The starting design is an antibody Fv modelled against a largely helical surface of a sigma factor from Pseudonocardia sp. Its heavy (VH) and light (VL) variable domains both reach the target, covering a nonpolar patch and several arginines. All structures and changes in binding described here are inferred by computation, and none has been observed experimentally.

Target sequence: MTETRDEEFDAYLAAAIRGDRVAVDFILRTTGPLVVRYCRARLGRTERTFASADDVAQEVCMAVLTALSSYRDQGRGFLAFVYGIAAHKVIDAHRAAGRHRSEPVPAV

Starting design: VH: EVQLVQSGAEVKKPGSSVKVSCKASGGSIIDEDISWVRQAPGQGLEWMGAIVPPFGYTNYAQKFQGRVTITADESTSTAYMELSSLRSEDTAVYYCARLSPDSQYLDYWGQGTLVTVSS VL: NFMLTQPHSVSESPGKTVTISCTRSSGSISSSDVQWYQQRPGSAPTTVIYENNIRPSGVPDRFSGSIDSSSNSASLTISGLKTEDEADYYCQSYEDDLMFAIFGGGTKLTVL

Numbering runs sequentially along each chain. Binder residues are marked VH or VL, and unmarked residues belong to the target.

In CDR-H2, VH Phe55 lies among Leu34, Val35, Tyr38, Val82 and Tyr83. Acidic side chains form salt bridges around the site: VH Asp31 and VH Glu74 with Arg37, VH Asp33 with Arg42, VL Asp96 with Arg76, and VL Asp33 and VL Glu51 with Arg95. Each round makes one edit to the template, meaning the best design so far, and is judged against it.

Round 1 puts serine in place of VH Asp102, a CDR-H3 residue resting against His94. Predicted binding is improved, and the edit enters the template. Serine keeps the His94 contact, while VH Glu32 gains a salt bridge to Arg45, which also comes near the like-charged VH Arg98. The position may be better off without a negative charge, although its own contacts do not explain the gain.

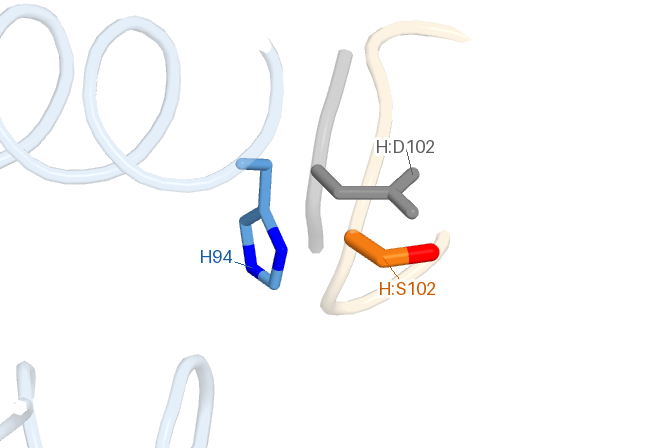
Serine in place of VH Asp102 beside His94, with the old side chain gray, the new one orange and target residues blue. Dashes in these pictures mark polar contacts in a single prediction; some don't hold up in repeat predictions, and the text doesn't count them.

Round 2 tries leucine in place of VH Glu32, the CDR-H1 partner of Arg45. Predicted binding is essentially unchanged, so glutamate stays. Leucine only grazes Arg42, and both the salt bridge and the close approach of VH Arg98 to Arg45 disappear. Losing an attraction together with a repulsion may leave the balance even.

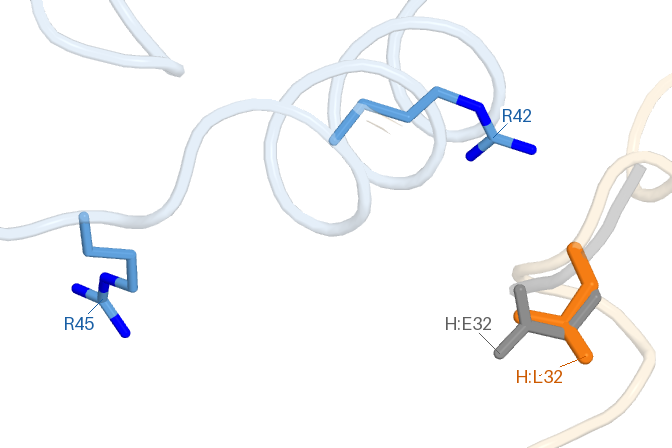
Leucine in place of VH Glu32, with Arg42 and Arg45.

In round 3, phenylalanine stands in place of VH Gln104, which brushes Ile91 and Arg95 from CDR-H3. The variant comes out about level in the prediction and is set aside. The ring settles against Ala87 and Ile91, but this extra nonpolar contact apparently offers little net advantage.

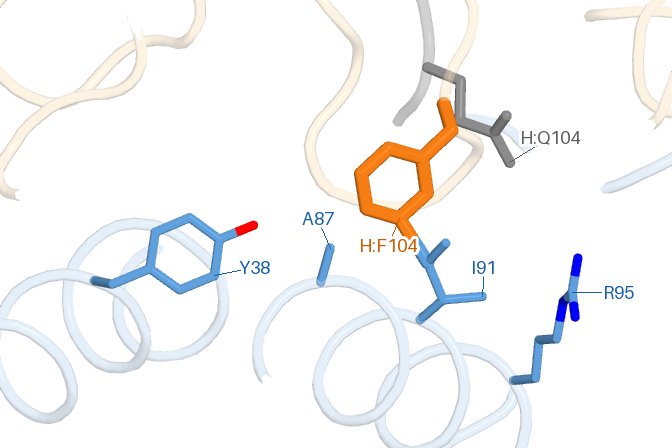
Phenylalanine in place of VH Gln104, with Tyr38, Ala87, Ile91 and Arg95.

Round 4 sets phenylalanine in place of VH Pro101, which lies against Arg42 and Arg45 and has a backbone hydrogen bond to His94. Computed binding holds steady, and proline is retained. Phenylalanine preserves the hydrogen bond and the Arg42 contact but leaves Arg45, while VH Pro54 loses its packing against Leu34 and Tyr38. Whatever the larger ring adds may be offset by these losses.

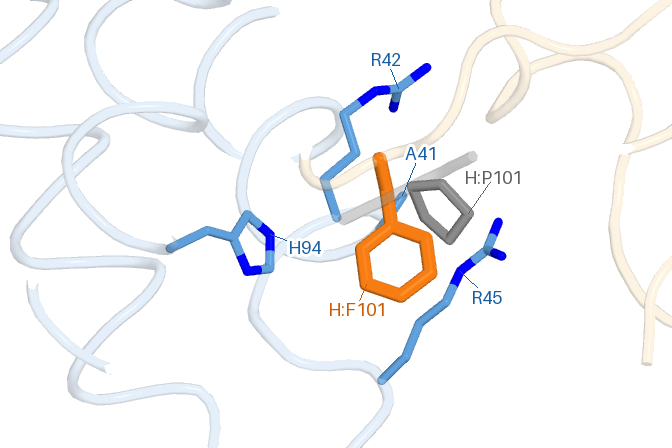
Phenylalanine in place of VH Pro101, with Ala41, Arg42, Arg45 and His94.

Round 5 moves to CDR-L3, with phenylalanine in place of VL Met99, whose contact in the current template is Tyr83. Predicted affinity is higher, and the edit is carried forward. The new side chain reaches Arg76 and Ala80 as well as Tyr83. A broad, rigid ring probably covers this surface more fully than flexible methionine, and aromatic faces are good partners for both arginine and tyrosine.

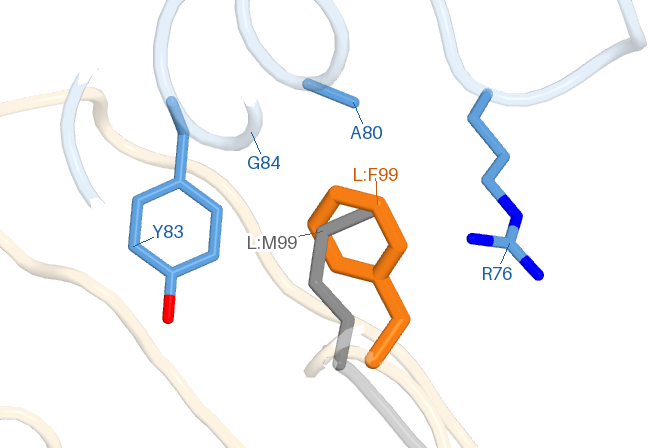
Phenylalanine in place of VL Met99, with Arg76, Ala80, Tyr83 and Gly84.

The edit in round 6 is valine in place of VH Pro54, a CDR-H2 residue now only in glancing contact with Leu34. This design is predicted to bind more tightly and becomes the template. Valine sits against Leu34 and Arg37. Elsewhere, VH Asp33 gains hydrogen bonds to Tyr38 and Tyr83, and VH Phe55 reaches Ala86. The branched side chain, or release from proline's backbone constraint, may let the neighbouring residues seat more closely.

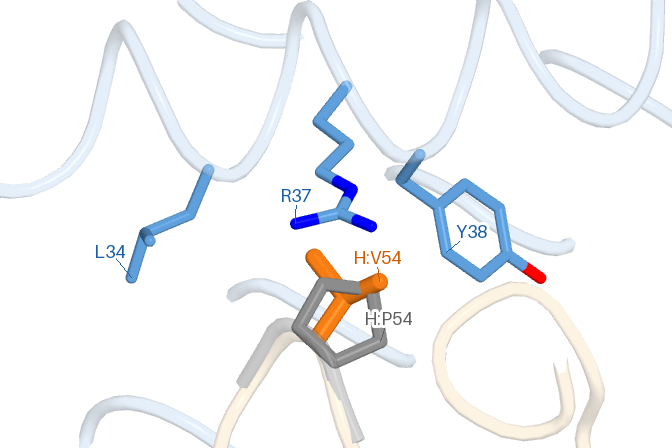
Valine in place of VH Pro54, with Leu34, Arg37 and Tyr38.

Round 7 introduces lysine in place of VL Ile54, a CDR-L2 residue with no consistent target contact. Predicted affinity is about the same, and the template stands. Lysine brings its positive charge near Arg95, while the hydrogen bond from VH Asp33 to Tyr38 and the contact of VH Tyr57 with Tyr83 lapse. Solvent may soften the repulsion at this peripheral position.

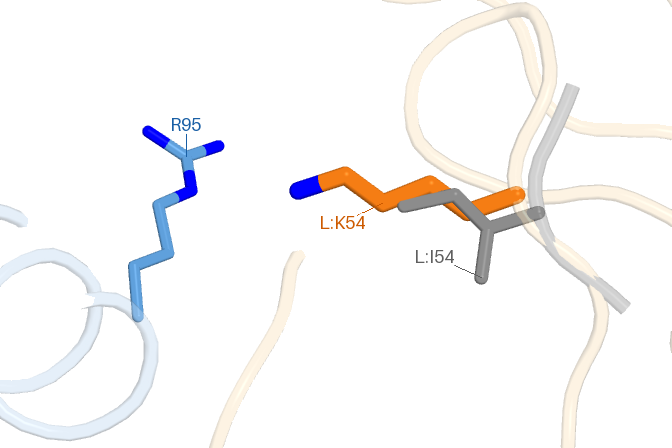
Lysine in place of VL Ile54, with Arg95.

Round 8 has isoleucine in place of VL Leu98, which lightly touches Ala87 and Ile91. The prediction puts the variant neither ahead nor behind, so leucine remains. Isoleucine leans against Tyr83 instead, suggesting an even trade between side chains of the same size and nonpolar character.

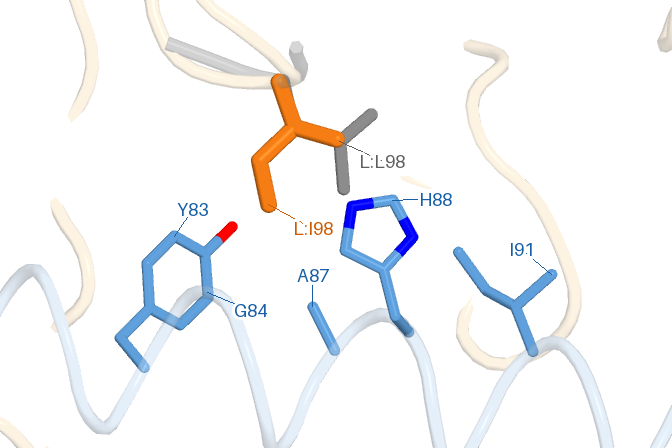
Isoleucine in place of VL Leu98, with Tyr83, Ala87, His88 and Ile91.

In round 9, arginine goes in place of VH Ser102, next to His94. Computed binding shows no clear change, and serine is kept. Arginine also rests against His94, though VH Asp33 loses its hydrogen bond to Tyr38. Since a small neutral residue and a long cationic one fare alike, the earlier gain plausibly owes more to removing aspartate than to adding serine.

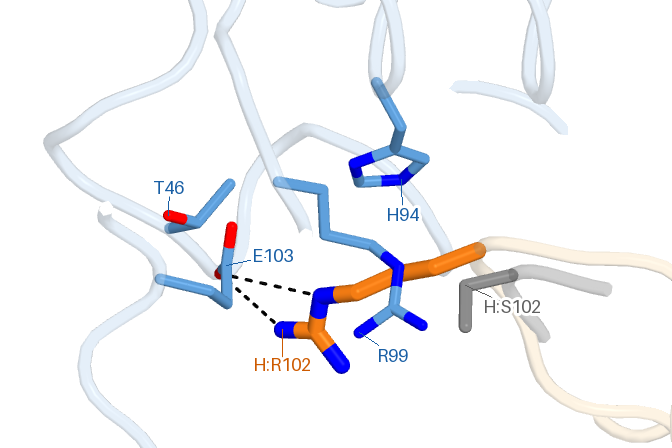
Arginine in place of VH Ser102, with Thr46, His94, Arg99 and Glu103.

Round 10 puts serine in place of VL Asp96, which forms a salt bridge with Arg76. Predicted binding is effectively unchanged, and the edit is not adopted. Serine scarcely reaches Arg76, and VH Asp33 loses its hydrogen bond to Tyr83. The salt bridge seems to contribute little on balance, as can happen when water competes well for both charges.

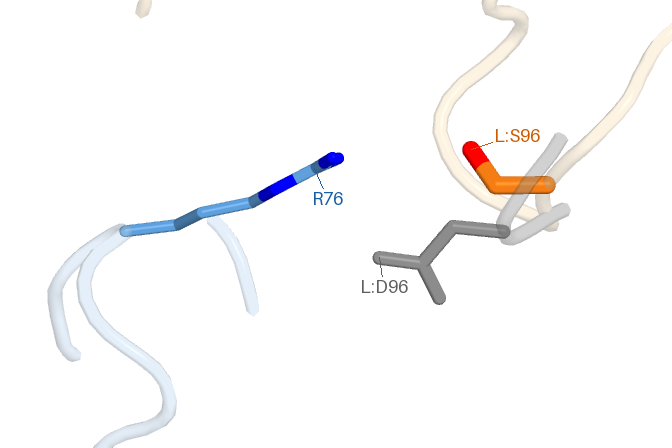
Serine in place of VL Asp96, with Arg76.

Round 11 tries tryptophan in place of VH Phe55, whose ring is surrounded by Leu34, Val35, Tyr38, Val82, Tyr83 and Ala86. Computed binding goes down sharply, and the template keeps phenylalanine. Tryptophan hydrogen-bonds to the Leu34 backbone and reaches Leu79, but gives up Val35 and Ala86. VH Val54 also parts from Leu34, and VH Tyr57 from Tyr83. New CDR-L3 contacts with Arg76 and Ala87 do not compensate. The indole is probably too bulky to sit in this hollow without displacing its neighbours.

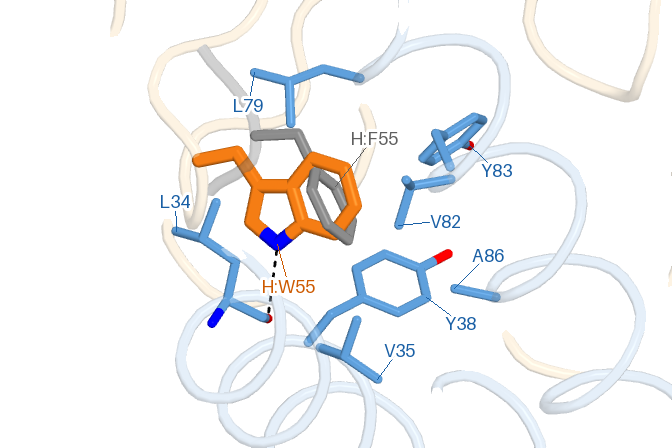
Tryptophan in place of VH Phe55, with Leu34, Val35, Tyr38, Leu79, Val82, Tyr83 and Ala86.

Round 12 brings proline in place of VL Phe99, which spans Arg76, Ala80 and Tyr83. The variant is predicted to bind more weakly and is dropped. Proline touches only Tyr83. Also lost are the salt bridge from VL Asp96 to Arg76, the hydrogen bond from VH Asp33 to Tyr38, and the contact of VH Phe55 with Ala86. Reduced coverage is a likely cause, since methionine also met only Tyr83 in round 5, and proline may additionally distort the loop.

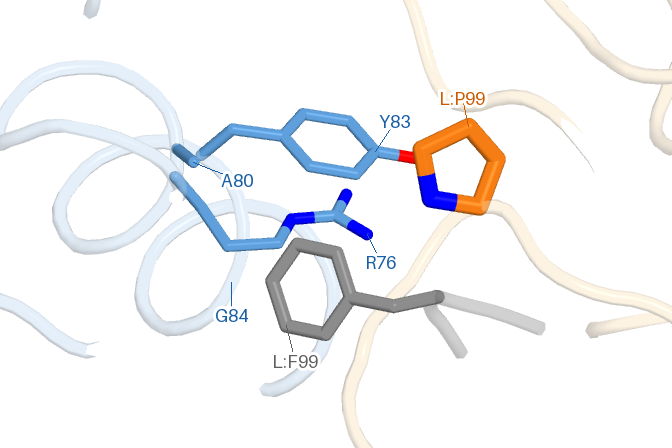
Proline in place of VL Phe99, with Arg76, Ala80, Tyr83 and Gly84.

Round 13 sets lysine in place of VH Asp31, which pairs with Arg37, touches Ala41 and makes a backbone hydrogen bond to Arg42. Predicted affinity is much lower, so aspartate stays. Lysine retains the Ala41 and Arg42 contacts, but Arg37 loses its salt bridges both here and with VH Glu74. VH Val54 comes away from Leu34 and VH Pro101 from Arg42, while new contacts form elsewhere with Tyr38, Arg42 and Gly84. Reversing the charge probably disrupts the acidic surroundings that hold Arg37.

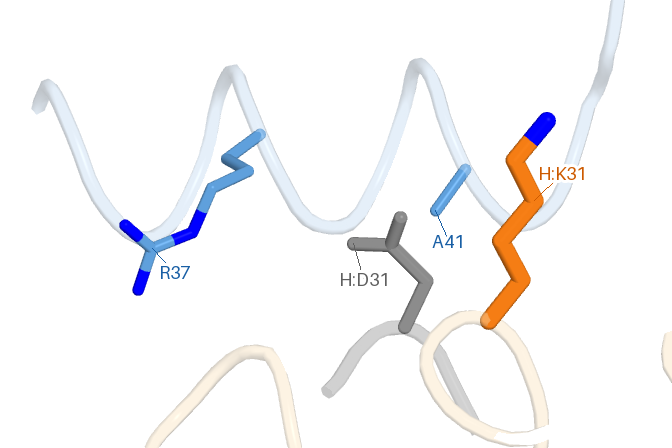
Lysine in place of VH Asp31, with Arg37 and Ala41.

In round 14, glutamine appears in place of VL Asp97, which lies against His88 and hydrogen-bonds to it. The two designs come out roughly even in the prediction, leaving the template as it is. Glutamine maintains the contact without the hydrogen bond, which suggests that neither that bond nor the charge matters much here.

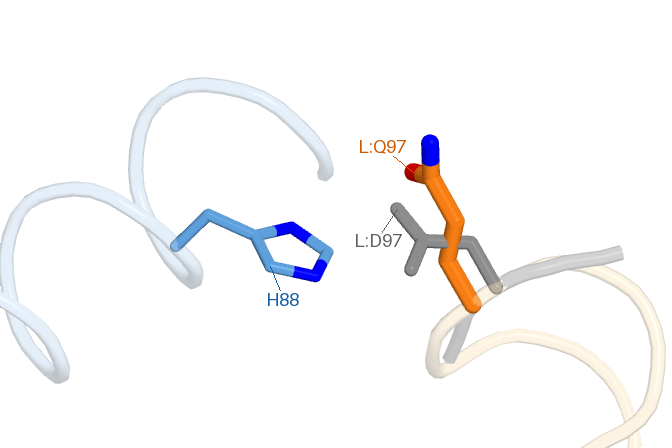
Glutamine in place of VL Asp97, with His88.

Round 15 puts tyrosine in place of VL Phe99, the ring against Arg76, Ala80 and Tyr83. Predicted binding is about the same, and phenylalanine remains. Tyrosine keeps those contacts and adds a hydrogen bond to the Ala80 backbone. The shared ring appears to be what counts, with the new bond perhaps only repaying the cost of taking the hydroxyl out of water.

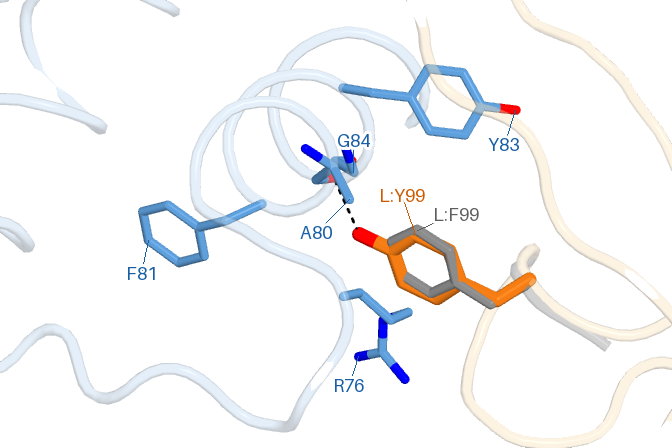
Tyrosine in place of VL Phe99, with Arg76, Ala80, Phe81, Tyr83 and Gly84.

The best design of the series is the template from round 6, carrying serine in place of VH Asp102, phenylalanine in place of VL Met99 and valine in place of VH Pro54. It comes out far ahead of the start in the prediction, and its interface is modelled with confidence.

Final design: VH: EVQLVQSGAEVKKPGSSVKVSCKASGGSIIDEDISWVRQAPGQGLEWMGAIVPVFGYTNYAQKFQGRVTITADESTSTAYMELSSLRSEDTAVYYCARLSPSSQYLDYWGQGTLVTVSS VL: NFMLTQPHSVSESPGKTVTISCTRSSGSISSSDVQWYQQRPGSAPTTVIYENNIRPSGVPDRFSGSIDSSSNSASLTISGLKTEDEADYYCQSYEDDLFFAIFGGGTKLTVL

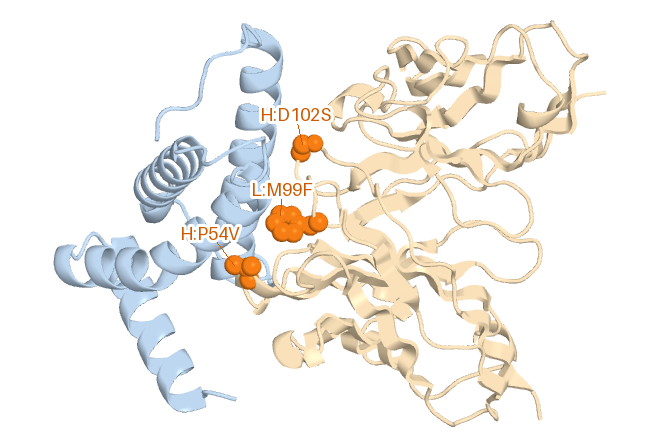
The whole final complex, with the target pale blue, the binder pale orange and the side chains that differ from the start as orange spheres.

Against this target, the predictions favor well-fitted nonpolar side chains around Leu34 and Tyr83. They prefer phenylalanine at VH 55, valine beside it at VH 54, and a phenylalanine or tyrosine ring at VL 99 to span Arg76, Ala80 and Tyr83. They also favor aspartate at VH 31, joining VH Glu74 at Arg37, and a non-acidic residue such as serine or arginine at VH 102. The acidic partners of Arg42 and Arg95 persist in the final model, though no edit tests their worth.

The choices to avoid, by the same predictions, are above all tryptophan at VH 55 and a positive charge at VH 31, followed by proline at VH 54 or VL 99. VH 32, 101 and 104 and VL 54, 96, 97 and 98 each tolerate the alternative tried. An extra hydrogen bond or salt bridge is no guarantee of higher predicted affinity, which appears to depend most on the fit of the two rings and on the charge facing Arg37.